# A nanobody against phosphoribosyl-ATP pyrophosphatase

The most distinctive residue of this site on phosphoribosyl-ATP pyrophosphatase is a tyrosine that sits where a short loop runs into a helix, near a helical surface rich in acidic side chains. The target, from Bacillota, is an enzyme of histidine biosynthesis, and the binder was a 122-residue nanobody.

Target sequence: MLETLYQEALKRKKEPKEGSYTSYLYDKGLDKILKKVGEEATEVVIAAKNADKNEMANETADLLYHLAVALVETGVSLEEVETVLQARQGKQSRIHDRPEIDHY

Starting nanobody: EVQLVESGGGLVQPGGSLRLSCAASGFTISNYFMAWYRQAPGKGRELVAGIYSDGSIDYADSVKGRFTISRDNAKNTLYLQMNSLRPEDTAVYYCAAGYNFPRVKHRDISYWGQGTLVTVSS

The two are predicted to dock like this:
């Protein structure tokens, strides 16, 4: 389902539509999109601290939506994100082969 | 220039009916979330009914079965048919427009009308 969100966000970037929230986000630009990402992430924190399961699901969906828009706007594909995640799974199976790196 | 102009408010007896209209200009209402809000004296604005660009409709529980939201896309006009009116329906009614977003709870209303007064009184 995250791929569906990404493809819809990509389509809207290419084909702006009056009244579309996604088109509004692209029109406002990256700073607005990233502000929304931060706001929805904060709402996830609040929902979790309030033990509100329904709100937690809704705010998480909103966060994922805005992250998909952010990926499109910054030119990062969903496959690139998945590749990073898959590489971490491989490192987990080889954890004894690497020293700890404390980077900044 | 975006404008929303409400009309059709007035004084009506309990049990009566009114039809509100909202003429929109400067944008195409079928592309937006369109809604009616109301504000009773000393209270905040509350959603009464909303219609999404896809035609899906939400009603507040307090008006469900009595009020009907509709739109005429050719006339770029939003309507609220209010039946079986009660004194607690007394409020200023506002036409509102917002960008379509899947979750109603987080939508921002971008445009408001000036409001039309509905008074339900014997």
């Amino acid at each position: 389902m995250l791929e569906t969100l990404y493809q819809e966000a990509l389509k809207r970037k290419k084909e702006p539509k009056e009244g579309s929230y996604t088109s509004y986000l692209y029109d406002k630009g990256l700073d607005k999109i990233l502000k929304k990402v931060g706001e929805e992430a904060t709402e996830v924190v609040i929902a979790a601290k309030n033990a509100d399961k329904n709100e937690m699901a809704n705010e998480t969906a909103d966060l994922l939506y805005h992250l998909a828009v952010a990926l499109v706007e910054t030119g990062v594909s969903l496959e690139e994100v998945e590749t990073v995640l898959q590489a971490r799974q491989g490192k987990q199976s080889r954890i004894h082969d690497r020293p700890e790196i404390d980077h900044y | 220039e975006v404008q929303l102009v409400e009309s059709g408010g007035g004084l009506v007896q309990p049990g009566g009916s009114l039809r509100l209209s909202c003429a929109a200009s400067g944008f195409t209402i079928s592309n937006y979330f369109m809604a009616w809000y109301r504000q009773a004296p000393g209270k905040g604005r509350e959603l009464v009914a909303g219609i999404y660009s896809d035609g899906s409709i939400d009603y507040a529980d307090s008006v469900k079965g009595r009020f009907t939201i509709s739109r005429d896309n050719a006339k770029n006009t939003l309507y609220l048919q209010m039946n079986s009116l009660r004194p607690e329906d007394t409020a200023v009614y506002y036409c509102a427009a917002g960008y379509n977003f899947p979750r109603v709870k987080h939508r921002d209303i971008s445009y408001w009308g000036q409001g039309t007064l509905v008074t339900v009184s014997s």

Every structure and binding effect described here was computed, and none was measured. Numbering runs sequentially along each chain, with no antibody scheme. Each candidate was made from the baseline, the best design up to that point, and compared with it.

## CDR1 and the CDR3 loop

The first candidate carried N31Q in CDR1. The starting nanobody could not be placed reliably on the target, so its Asn31 had no assignable partners. Relative to the baseline, the swap seemed to leave predicted complex formation about the same. The longer amide left the placement uncertain, and it was not kept.

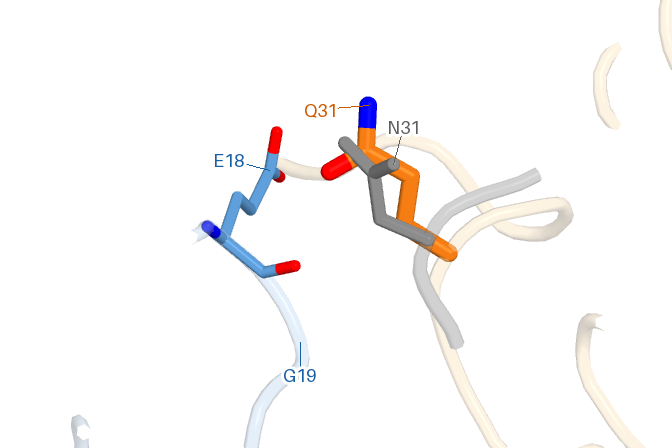
N31Q near target Glu18 and Gly19, with the old side chain in gray, the new one in orange and target residues in blue. These views use one predicted model apiece and draw its polar contacts as dashes; only those that persist from model to model count as bonds in the text.

F27N/F101V removed a ring from each of CDR1 and CDR3, neither with defined contacts. This variant's modelled grip was hardly tighter or looser than before. It too lacked a settled position, so the comparison said little about either ring, and the baseline stood.

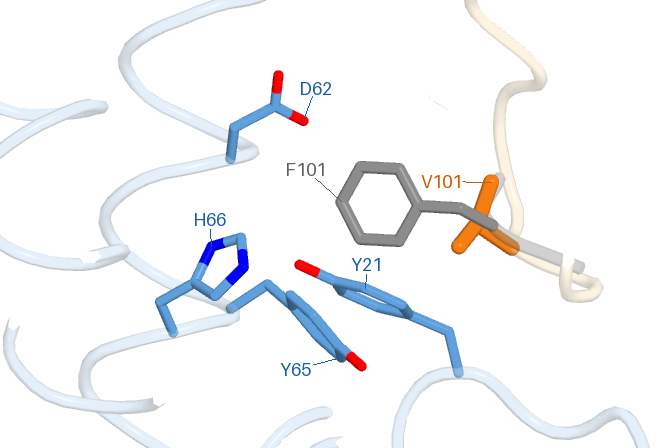
F101V beside target Tyr21, Asp62, Tyr65 and His66.

F27R/Y99M exchanged two aromatic residues, again with unknown partners, for flexible side chains. With these swaps, the complex was predicted to form less readily. There was no trustworthy structure to explain the loss or assign it to one position, and both were dropped.

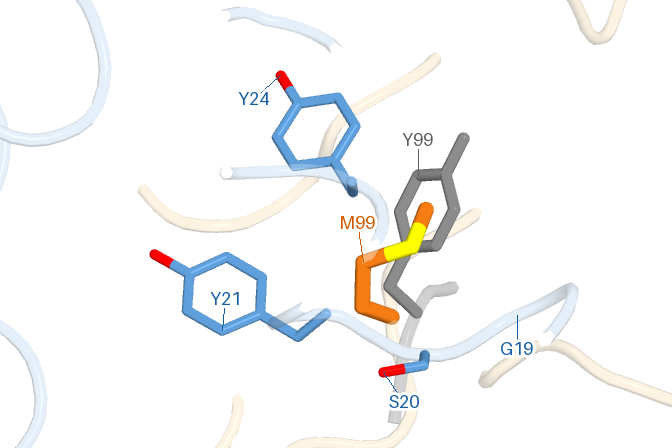
Y99M with target Gly19, Ser20, Tyr21 and Tyr24.

N100L/F101A changed adjacent CDR3 residues in the same unplaced baseline. Adding the pair was expected to make little difference to binding. Contacts could be read this time: binder Leu100 made backbone-to-backbone hydrogen bonds with target Gly19 and Tyr21, and binder Ala101 rested against that tyrosine. With no accompanying gain, the starting design remained the baseline.

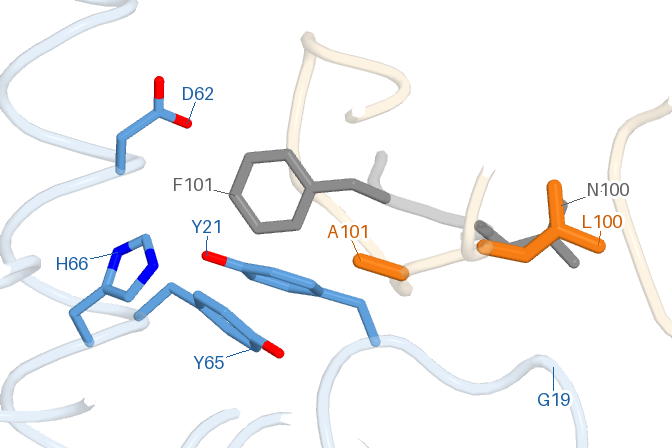
N100L/F101A with target Gly19, Tyr21, Asp62, Tyr65 and His66.

H106L put an aliphatic side chain further along CDR3, replacing a histidine whose contacts were likewise undefined. With this swap, the nanobody was predicted to bind far better, and it became the baseline. The complex now had a credible arrangement, yet binder Leu106 made no persistent contact with the target. The effect may have been indirect, perhaps through the shape of CDR3.

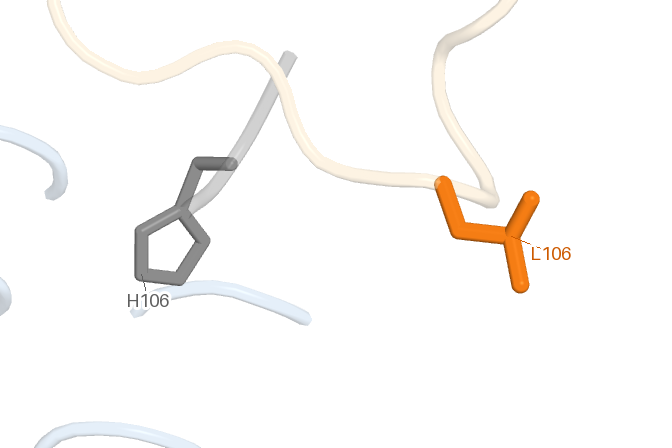
H106L, with the old binder laid onto the new pose and no target residue near enough to draw.

## The aromatic patch and the acidic helices

F101M replaced a binder ring that lay against target Tyr21, Asp62, Tyr65 and His66. Relative to the new baseline, it seemed to disfavor complex formation in the model and was discarded. Binder Met101 reached only target Tyr21. Elsewhere, binder Asn31 met target Glu18, binder Lys105 gained a salt bridge to target Asp62, and binder Asp108 no longer sat close to the like charge of target Glu39. These changes apparently did not make up for the ring's broad packing. The earlier valine and alanine swaps may have looked harmless because their baseline had little to lose.

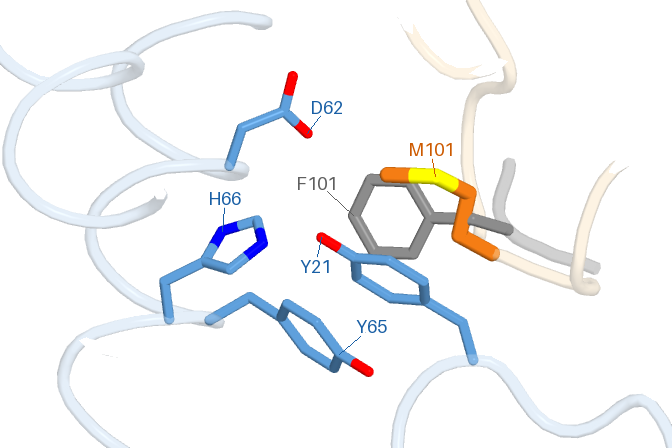
F101M among target Tyr21, Asp62, Tyr65 and His66.

Y32G/R103K altered two regions. Binder Tyr32 leaned on target Glu18 and Gly19, while binder Arg103 formed salt bridges with target Glu55, Glu59 and Asp62 and lay against Asn58. The variant's predicted grip was far looser than before. It lost its defined placement and was rejected. Lysine keeps the charge but lacks arginine's broad, hydrogen-bonding guanidinium group, though the missing CDR1 ring could equally have been responsible.

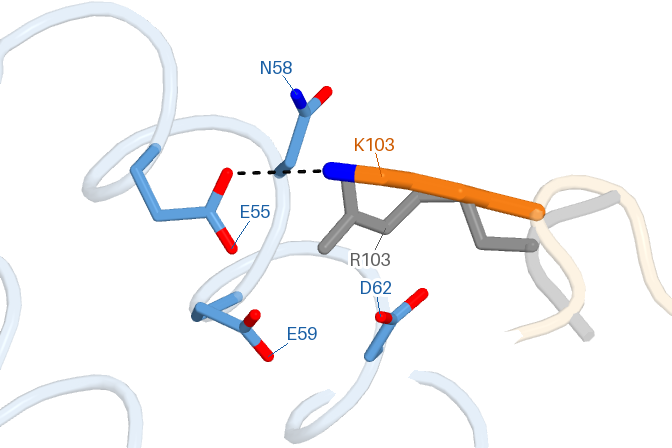
R103K facing target Glu55, Asn58, Glu59 and Asp62.

R103T/K105R removed the same arginine and put one in place of binder Lys105, which had paired with target Glu40 and Glu59. Upon these swaps, the modelled complex formed much less readily, and neither was kept. No reliable arrangement emerged. An arginine two positions along did not appear to substitute for the original, although it may have carried its own cost.

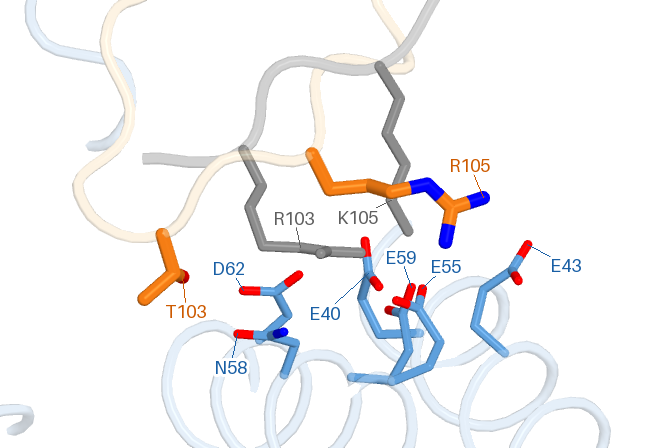
R103T/K105R laid onto the earlier design's pose, with target Glu40, Glu43, Glu55, Asn58, Glu59 and Asp62.

R103F changed only the arginine that bridged target Glu55, Glu59 and Asp62. Adding it was expected to make binding far weaker, so the baseline stayed. The nanobody could no longer be positioned with confidence. This isolated swap tied the loss to position 103, most likely because a neutral, hydrophobic ring cannot satisfy clustered carboxylates.

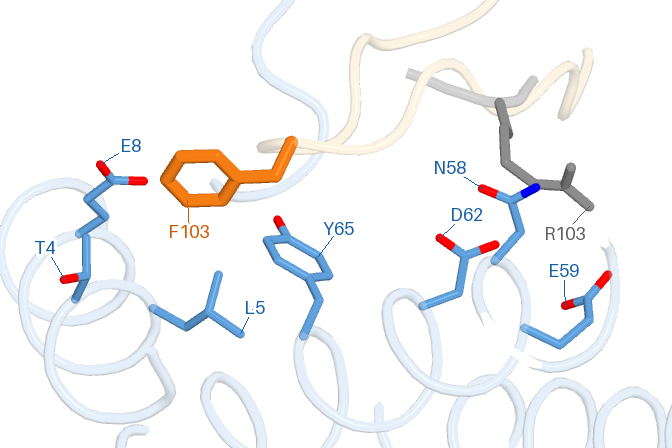
R103F laid onto the earlier design's pose, with target residues including Glu8, Asn58, Glu59, Asp62 and Tyr65.

S53A/F101H changed a CDR2 serine that had no lasting target contact, together with the phenylalanine on the target's aromatic patch. With both made, the nanobody was predicted to bind better, and they joined H106L in the baseline. Binder Ala53 still had no regular partner, His101 packed against target Tyr21 and Tyr65, and binder Lys105 gained a salt bridge to target Asp62. Unlike methionine, histidine kept a flat ring against both tyrosines, which may have helped, but its share could not be separated from that of S53A.

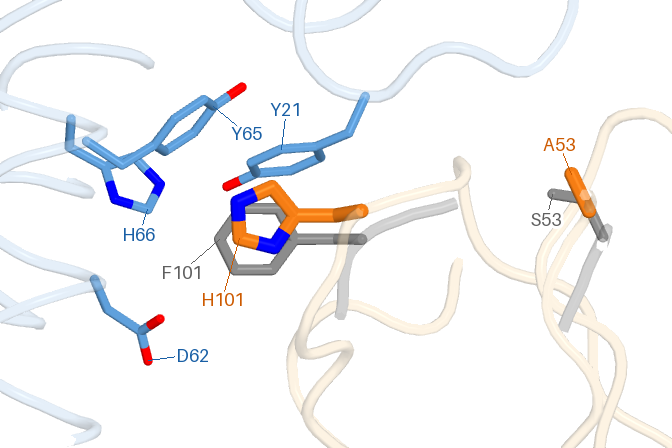
S53A/F101H, with target Tyr21, Asp62, Tyr65 and His66.

## Along the target's Glu18 to Ser20 loop

N31S shortened a CDR1 side chain that hydrogen-bonded to target Glu18. Relative to the baseline, it seemed to leave computed complex formation essentially unaffected. Binder Ser31 still touched that glutamate without the hydrogen bond, suggesting that the bond contributed little. Asparagine was retained.

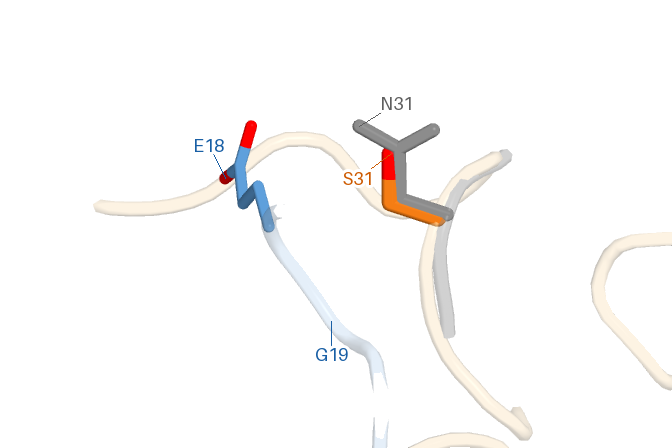
N31S next to target Glu18 and Gly19.

Y99I/N100V introduced two beta-branched residues into CDR3. Binder Tyr99 had lain across target Gly19, Ser20, Tyr21 and Tyr24, and binder Asn100 had paired its backbone with those of target Gly19 and Tyr21. With these swaps, the complex was predicted to form far less readily, and they were dropped. No dependable structure remained. Isoleucine probably could not cover the surface that the ring had, though valine might also have disturbed the backbone pairing, which leucine had allowed earlier.

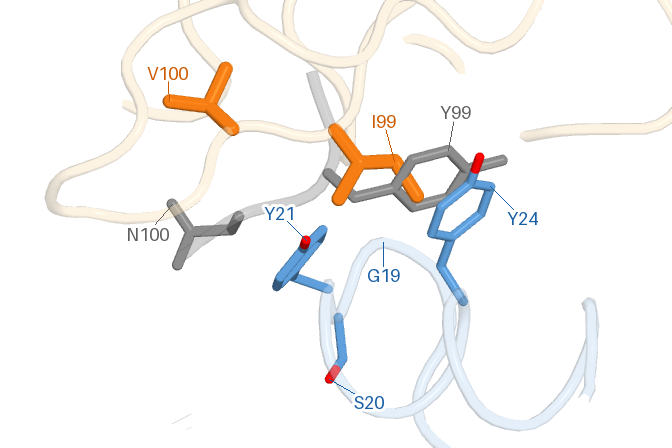
Y99I/N100V along target Gly19, Ser20, Tyr21 and Tyr24.

Y99N/R103N put small amides in place of both the tyrosine on the target loop and the arginine in the acidic cluster. Adding them was expected to weaken binding greatly. The candidate had no clear placement and was set aside. Losing both packing and charge pairing was a plausible cause, but the arginine swap alone might have sufficed.

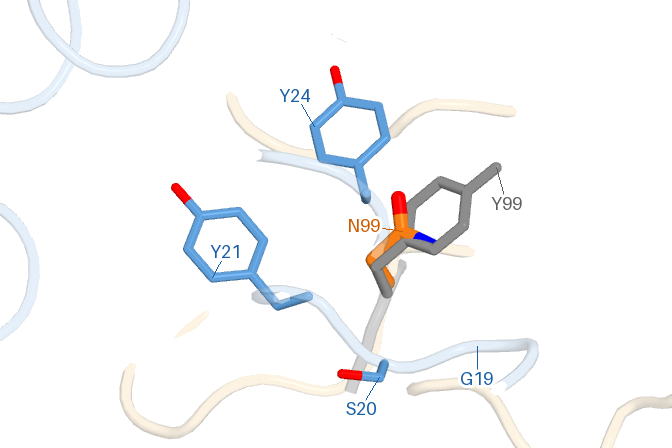
Y99N near target Gly19, Ser20, Tyr21 and Tyr24.

F27Y/Y32L changed CDR1, where binder Phe27 only grazed target Glu18 and binder Tyr32 rested on target Glu18 and Gly19. With this pair, the nanobody was predicted to bind worse, and the baseline held. The new Tyr27 packed against both target residues and hydrogen-bonded to the Gly19 backbone. However, binder Leu32 scarcely reached that glycine, and binder Asn31 lost its bond to target Glu18. Since N31S had given up that bond at no apparent cost, reduced packing at position 32 seemed the likelier cause, though it was not tested alone.

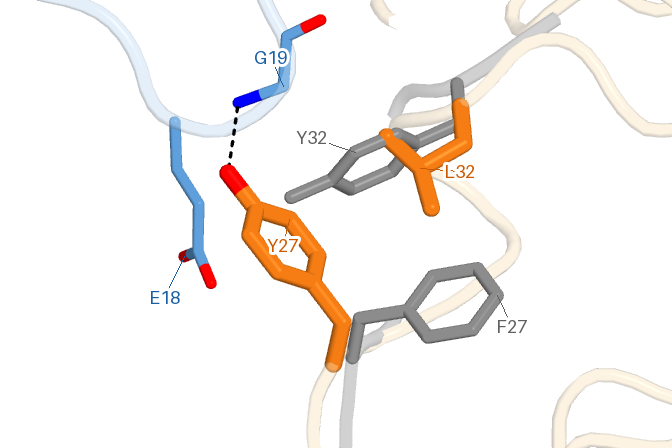
F27Y/Y32L beside target Glu18 and Gly19.

## CDR3 and the helical face

N31P/R103L replaced the asparagine bonded to target Glu18 and the arginine paired with target Glu55, Glu59 and Asp62. Once these swaps were made, predicted binding was far worse, and both were rejected. The model gave no secure placement. Proline may have distorted CDR1, but leucine's lack of charge offered a simple explanation, consistent with the phenylalanine result at binder position 103.

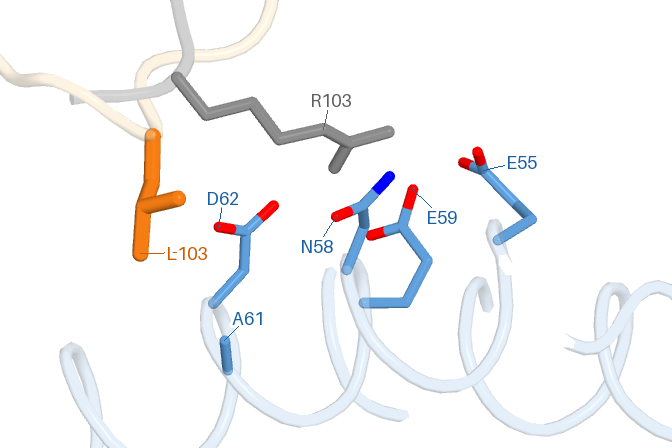
R103L with target Glu55, Asn58, Glu59, Ala61 and Asp62.

S110E added a negative charge near the end of CDR3, where the serine had no consistent target partner. Relative to the baseline, it seemed to disfavor modelled complex formation strongly and was not kept. The placement became uncertain, so contacts did not explain the result. Repulsion from the acidic target and a change in loop conformation were both possible.

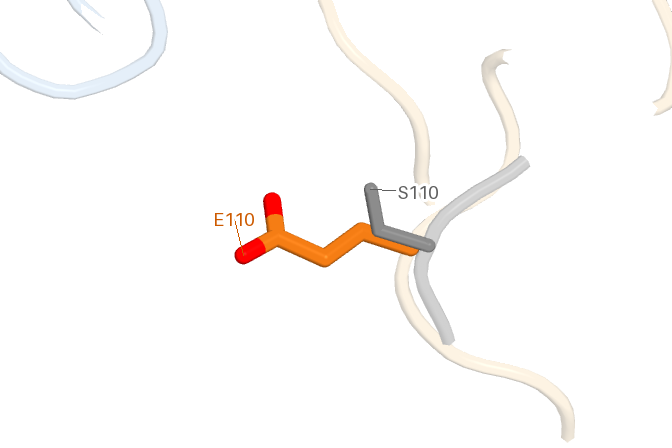
S110E laid onto the earlier design's pose, with no target residue close enough to show.

H101Y/P102Y replaced the histidine lying against target Tyr21 and Tyr65, along with a proline that made no stable target contact. This variant's predicted grip was tighter than before, and it became the baseline. Binder Tyr101 stayed against both tyrosines and added packing and a hydrogen bond to target Asp62. Binder Tyr102 rested on target Tyr65 and hydrogen-bonded to target Glu8. A ring with a hydroxyl plausibly suited this mixed aromatic and acidic surface, although neither swap could be credited alone.

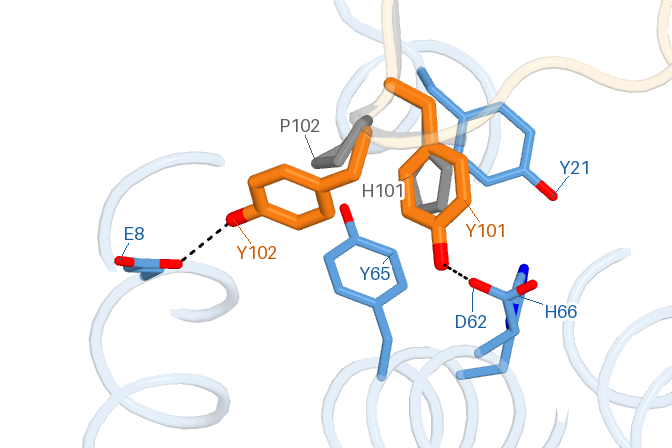
H101Y/P102Y with target Glu8, Tyr21, Asp62, Tyr65 and His66.

## The whole interface

That candidate was the best of the series, differing from the start by S53A/F101Y/P102Y/H106L. It was predicted to bind far better than the starting nanobody, with moderate confidence in the modelled interface.

Final nanobody: EVQLVESGGGLVQPGGSLRLSCAASGFTISNYFMAWYRQAPGKGRELVAGIYADGSIDYADSVKGRFTISRDNAKNTLYLQMNSLRPEDTAVYYCAAGYNYYRVKLRDISYWGQGTLVTVSS

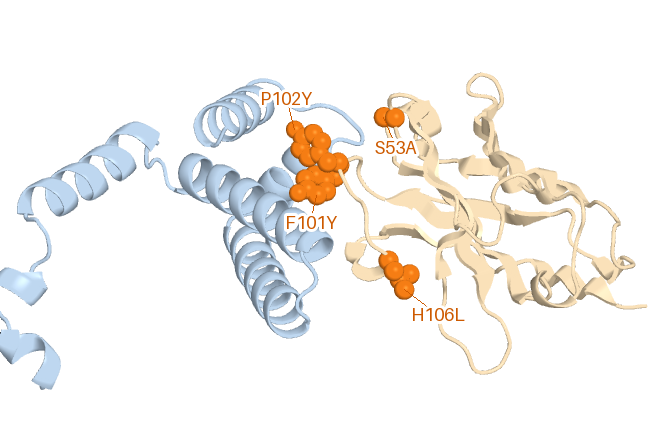
The final complex, with the target in pale blue, the binder in pale orange and side chains that differ from the start as orange spheres.

The predictions favored a CDR3 that presented positive charge to the target's acidic helices. Binder Arg103 had the strongest support: it bridged target Glu55, Glu59 and Asp62, and every candidate lacking it fared far worse. Binder Lys105 paired with target Glu40, Glu59 and Asp62. Binder Arg107 paired with target Glu39, Glu40 and Glu43, and binder Asp108 with target Lys36, although both also sat near like charges and neither was varied.

Around target Tyr21 and Tyr65, the models favored aromatic side chains, with tyrosines at binder positions 101 and 102 the best combination tried. Along the target loop, they favored keeping binder Tyr32, Tyr99 and the backbone pairing of Asn100, on the evidence of paired swaps only. Binder Thr28 and Asn31 added hydrogen bonds to target Glu18, but position 31 tolerated serine.

Outside the direct contacts, the predictions strongly preferred leucine to histidine at binder position 106. They argued against methionine at 101, giving up the rings at 32 and 99, replacing the arginine at 103, and placing a glutamate at 110.